# Nanobody substitutions against ribosomal protein bS6

The target was small ribosomal subunit protein bS6 from Spirochaetota.

Target sequence: MSVIVKILSAARPSAVRQKFQREEVDVTNYELIVILRINDSLESNKEKARSILQKYGVTFNSEDHWGTRRLAYMIDGEKDGCYLNWNIQAPPDAVQKVITEYRLNGDILRYLFVKVKKKKVA

Starting nanobody (numbered sequentially along the chain): QVQLVESGGGLVQPGGSLRLSCAASGSISYIVAMGWYRQAPGEQRESVASMWADDSTDYADSVKGRFTISRDNAKNTVALQMNSLKPEDTAVYYCHALVLQSSQLVQYWGQGTQVTVSS

Predicted structure:
């Protein structure tokens, strides 16, 4: 006769899970694509784009630098651009505030916030 | 898997007009941009016009003022209105899409449609 002791460990309270969910910061996950103009300010513009995100409470899940490469399409006469893909978590209203600041920088050629859905991985 | 289907090519006299259309179908994650390239015999494929997810557009200098890219009557569809066509516009025109899939930018190409500008 063996006694199964593991049954008691399955009695985790549902209230704990609800309290944990309510304590989570209300954030949305994005893949953010940023395309920067290639010029002498490139590295400072990368840092500025990052700091603007952090200013509004955005945190990074990962940062991929796809680097300088030929644009698939020319943008504002440029043949090359620097592509960044940032996986981020953004609190409410952060995206609009970031877009407002990004729009003011003429060296940020494109910025696209793509919501991440768990079941749509393609 | 994204499939691009072009239509609207053909033979036209100089000064004439054609309208190309392209529809994207399949398992579409997020289309970052759609547009048109062209390739004449013996030349490299060149970008003609593009439309980005934020509706901004870009054109090659050689077609500005004559060609207009627009969204057709369905999302994931673009059209290229080509006016004042010149013999130098003769080429195979390819629909192209830049798609974000699984944190990668992936390019898709149509099979191409022939545009011939000739008297």

All structures and binding effects here came from computer prediction, not from laboratory measurement.

## Y30N

Tyr30, in the binder's CDR1, rested against target Val114. The complex bearing Y30N was predicted to be far looser than with the starting design, which remained the current lead. No reliable binding pose emerged. In this background, small, polar asparagine probably left Val114 without enough hydrophobic cover.

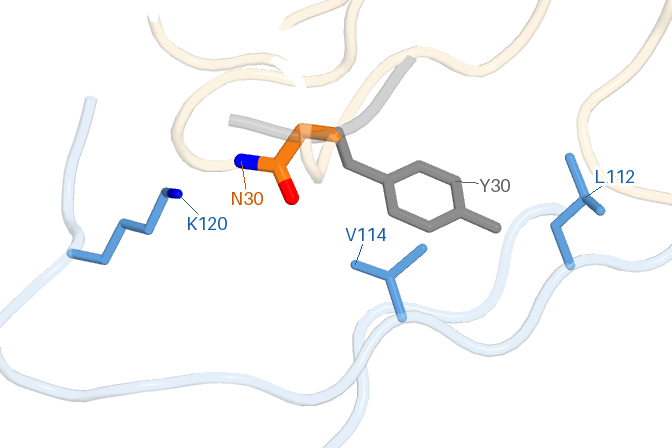
Y30N beside target Leu112, Val114 and Lys120, with the old side chain gray, the new one orange and target residues blue. Dashes in these pictures mark polar contacts in a single prediction; the description keeps to bonds found in a majority of the models.

## S50Y + S56G

In CDR2, Ser50 lay against target Tyr73 and Ser56 hydrogen-bonded to target Arg110. Following S50Y + S56G, the binder was expected to bind much less tightly, and the candidate was dropped. Its placement was uncertain. Tyrosine may have crowded Tyr73, while glycine gave up the hydrogen-bonding hydroxyl; either could have been responsible.

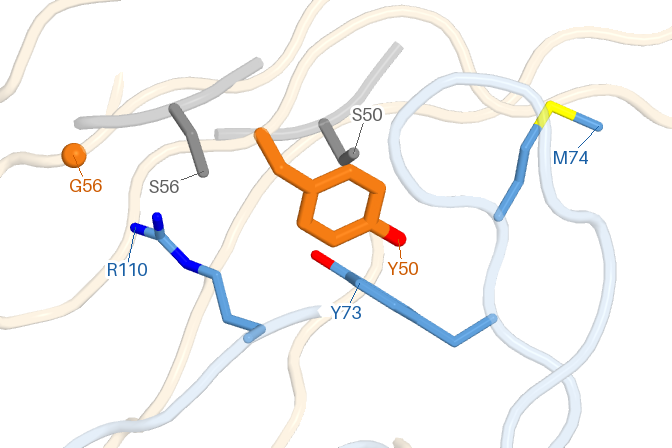
S50Y + S56G near target Tyr73, Met74 and Arg110.

## V32A + S56R

CDR1's Val32 packed against target Leu112, and Ser56 had its hydrogen bond to target Arg110. Predicted affinity improved, making this candidate the current lead. Ala32 only grazed Leu112, while Arg56 lay along target Arg110 and Tyr111. Its long side chain may have added enough packing to offset the nearby positive charges of target Arg103 and Arg110, though the two substitutions were not separated.

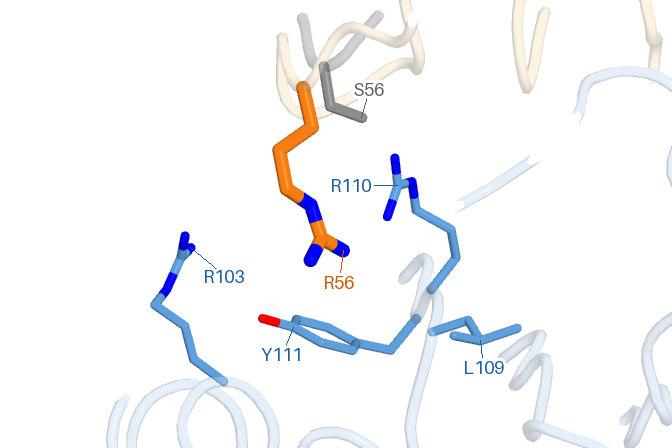
S56R among target Arg103, Leu109, Arg110 and Tyr111.

## L100S

Leu100 in CDR3 sat on target Glu31, Ile33 and Val114, all on β-strands. What L100S did, basically, was sharply reduce predicted binding, so leucine stayed. The candidate had no dependable pose. Serine was probably too short and polar to fill this largely hydrophobic patch.

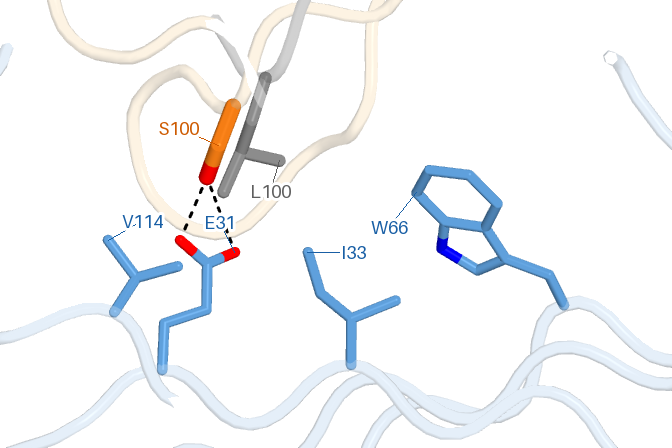
L100S facing target Glu31, Ile33, Trp66 and Val114.

## R56L + Q104M

Binder Arg56 leaned on target Arg110 and Tyr111, and CDR3's Gln104 brushed target Trp66. The modelled complex was looser than with the current lead, which was kept. Leu56 still met Arg110 but no longer packed on Tyr111, and Met104 remained marginal at Trp66. Shorter reach at position 56 was a plausible cause, though not an isolated one.

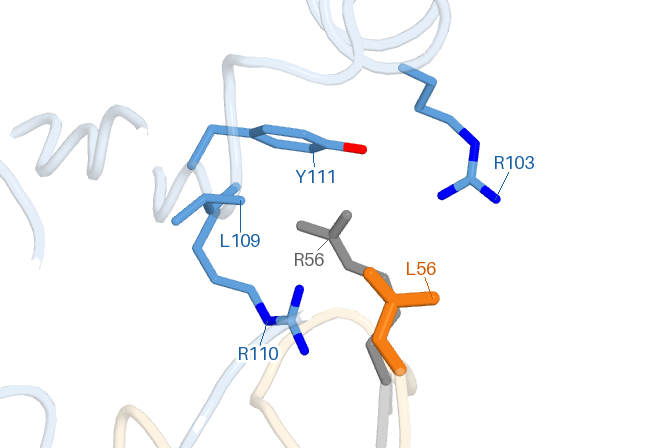
R56L alongside target Arg103, Leu109, Arg110 and Tyr111.

## R56S + S103G

This candidate exchanged Arg56, with its packing on target Arg110 and Tyr111, and CDR3's Ser103, which hydrogen-bonded to target Glu31. It was predicted to bind less tightly and was set aside. Ser56 scarcely reached Arg110, and Gly103 only skimmed target Glu31, Trp66 and Asn85. The lost packing, the lost hydrogen bond or both could have mattered.

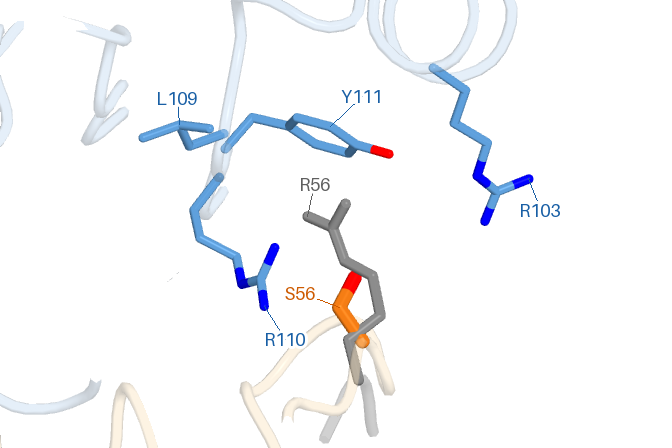
R56S next to target Arg103, Leu109, Arg110 and Tyr111.

## D54V + D58L

In CDR2, Asp54 lightly touched target Tyr111 and Leu112, while Asp58 formed a salt bridge with target Arg110 and sat near target Asp76. Computed affinity fell steeply, so both aspartates stayed. No trustworthy pose was found. Removing negative charge opposite an arginine-bearing surface, including the salt bridge, was the likeliest explanation.

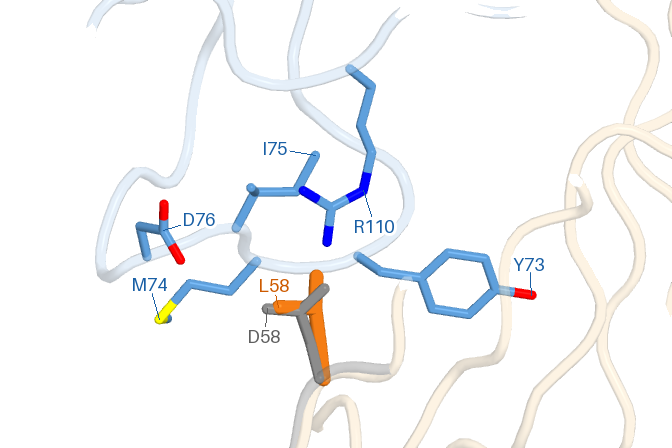
D58L near target Tyr73, Met74, Ile75, Asp76 and Arg110.

## D54S + L100F

Here Asp54, at the fringe of target Tyr111 and Leu112, changed together with Leu100, which covered target Glu31, Ile33 and Val114. The pair greatly reduced predicted binding and was not kept. The complex could not be modelled with confidence. Phenylalanine's rigid ring may have fitted poorly where leucine did, but losing Asp54's charge could also have contributed.

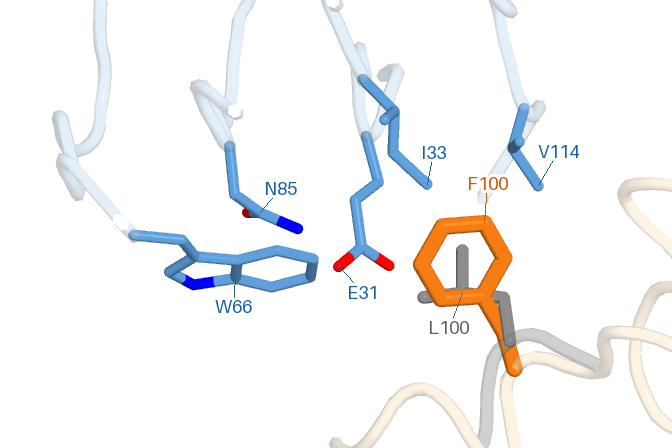
L100F beside target Glu31, Ile33, Trp66, Asn85 and Val114.

## S103T + L105Y

Binder Ser103 hydrogen-bonded to target Glu31, and its CDR3 neighbor Leu105 nestled against target Trp66 and Tyr83. The resulting complex was predicted to be much looser, leaving the current lead in place. No clear pose emerged. Tyrosine may have been too large for the space beside those aromatic rings, or threonine's extra methyl may have disturbed the loop.

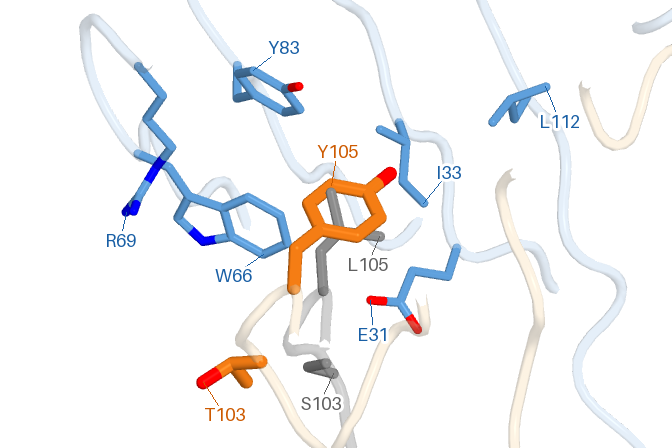
S103T + L105Y with target Glu31, Ile33, Trp66, Arg69, Tyr83 and Leu112.

## W52Q + R56M

CDR2's Trp52 spanned target Ile35, Tyr73, Ile75, Arg110 and Leu112, while Arg56 packed on target Arg110 and Tyr111. Following W52Q + R56M, the binder was expected to bind far less tightly, so both were discarded. Its position on the target was unresolved. Glutamine probably could not replace tryptophan's broad hydrophobic face, although Met56 may have shared the blame.

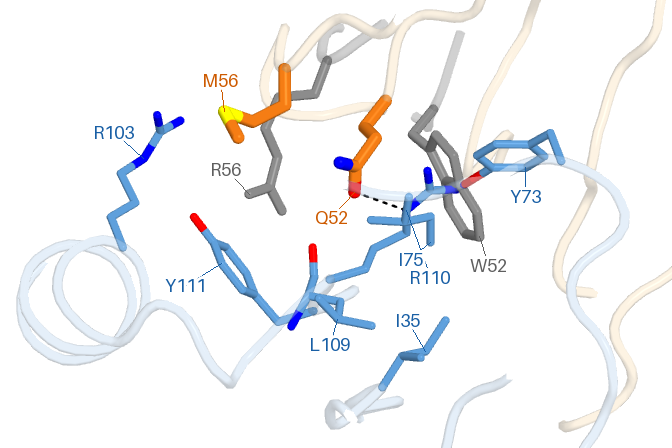
W52Q + R56M amid target Ile35, Tyr73, Ile75, Arg103, Leu109, Arg110 and Tyr111.

## S102R + Q104K

In CDR3, Ser102 had no consistent target contact and Gln104 just brushed target Trp66. Predicted affinity rose, and this candidate became the current lead. Arg102 also lacked a stable partner, and Lys104 was equally peripheral, so the contacts did not explain the gain.

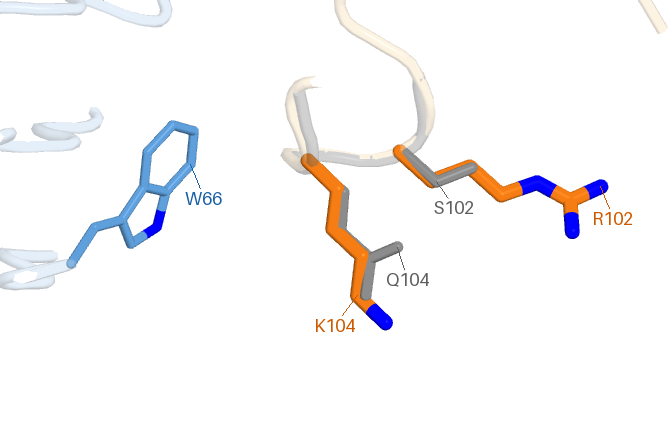
S102R + Q104K with target Trp66.

## V99I

Val99 in CDR3 made no lasting contact with the target. What V99I did was reduce modelled binding, so valine stayed. Ile99 found no partner either, and binder Arg56 was no longer close to target Arg103. Neither observation accounted for the loss, though the extra carbon might have altered the loop's shape.

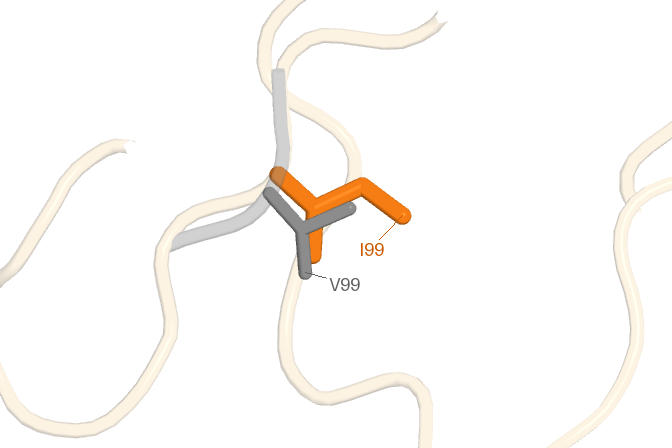
V99I, with no target residue close enough to be drawn.

## R56Q

In the current lead, binder Arg56 packed on target Arg110 and hydrogen-bonded to the backbone of target Leu109, close to target Arg103. The complex bearing R56Q was predicted to be far looser, and arginine was retained.

Gln56 kept the Arg110 packing but lost the hydrogen bond, while binder Leu105 gained contact with target Ile33. This lone substitution showed that relieving like-charge proximity was not enough. Arginine's reach and hydrogen-bond donors apparently outweighed any repulsion, consistent with the earlier replacements at this position.

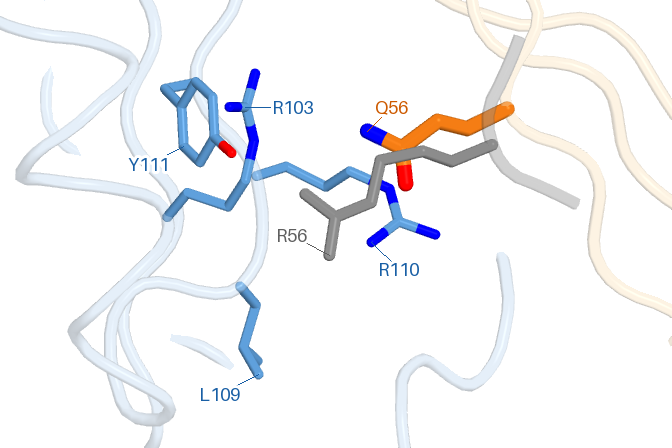
R56Q among target Arg103, Leu109, Arg110 and Tyr111.

## S29Y + Q107D

CDR1's Ser29 had no regular target contact, and CDR3's Gln107 grazed target Ala72. Following S29Y + Q107D, the binder was predicted to bind more tightly and became the current lead. Tyr29 now packed against target Val114, while Asp107 remained marginal at Ala72. Elsewhere, binder Leu98 lost its packing on Ala72, and Arg56 was no longer near target Arg103. The new aromatic contact was a plausible benefit, but it was not tested alone.

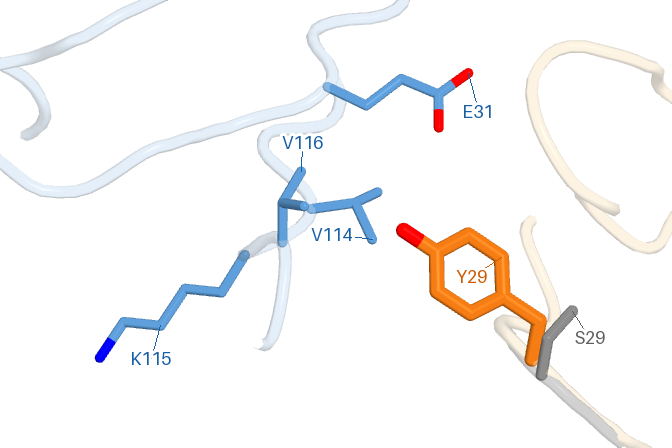
S29Y beside target Glu31, Val114, Lys115 and Val116.

## Y30S

Binder Tyr30 still rested on target Val114, now alongside Tyr29. Computed affinity improved, and Y30S was carried forward.

Ser30 kept contact with Val114, binder Tyr29 gained a hydrogen bond to target Glu31, and binder Asp54 formed a salt bridge with target Arg103, which Arg56 again approached. Meanwhile, binder Trp52 lost its packing on target Tyr73 and Leu112, and binder Ser103 lost a hydrogen bond to Glu31.

The contrast with Y30N suggested that context mattered. With Tyr29 covering Val114, a small residue at position 30 may have let the interface settle differently, although serine and asparagine were never compared in the same background.

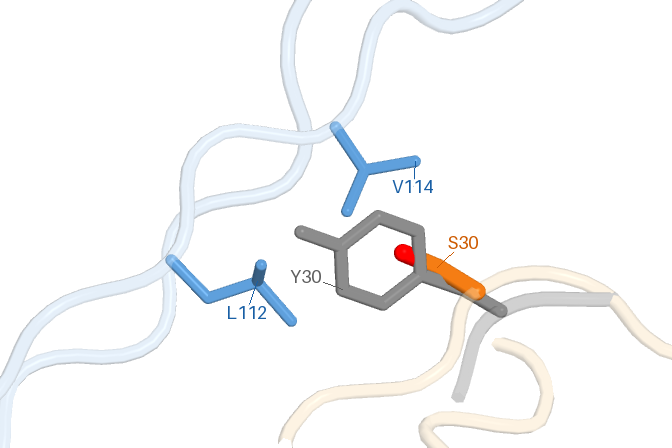
Y30S next to target Leu112 and Val114.

## The resulting design

The best design combined S29Y + Y30S + V32A + S56R + S102R + Q104K + Q107D. It had a confidently modelled interface and was predicted to bind far better than the starting nanobody.

Final sequence: QVQLVESGGGLVQPGGSLRLSCAASGSIYSIAAMGWYRQAPGEQRESVASMWADDRTDYADSVKGRFTISRDNAKNTVALQMNSLKPEDTAVYYCHALVLQRSKLVDYWGQGTQVTVSS

In this model, binder Arg102 formed a salt bridge with target Glu31 and packed on target Val116, near the like charge of target Lys119. Binder Ser103 made a backbone hydrogen bond to Glu31.

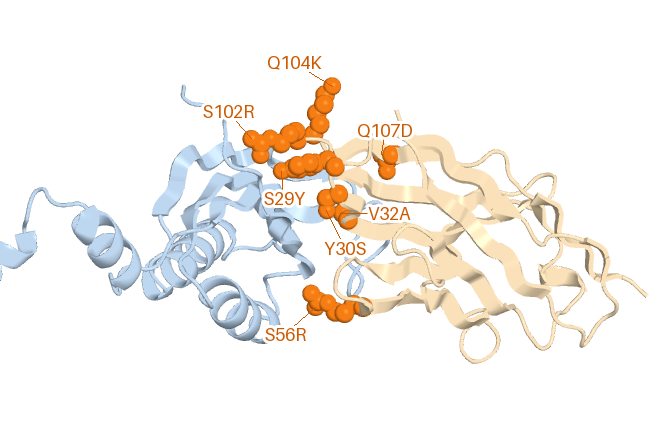
The whole final complex, with the target pale blue, the binder pale orange and side chains that differ from the start as orange spheres.

## What this target wants from a binder

The predictions favored hydrophobic cover for the target's strands: binder Leu100 on Glu31, Ile33 and Leu112, Leu105 against Trp66 and Tyr83, and Trp52 across Ile35, Ile75 and Arg110. They also favored a tyrosine in CDR1 over target Val114, best placed at position 29 with serine at 30.

Target Tyr73 was held throughout by binder Ala33, Gly35, Tyr37, Ser50 and His96, through packing and hydrogen bonds. Target Arg103 and Arg110 paired with binder Asp54 and Asp58, yet arginine was preferred at binder position 56. Target Glu31 suited hydrogen-bond donors and a positive partner.

The clearest things to avoid, on single-substitution predictions, were serine at binder position 100, glutamine at 56, asparagine at 30 without Tyr29 and, less severely, isoleucine at 99. Larger aromatics at 50, 100 or 105, removal of Trp52 and loss of the CDR2 aspartates also looked unfavorable, but that evidence came only from paired substitutions.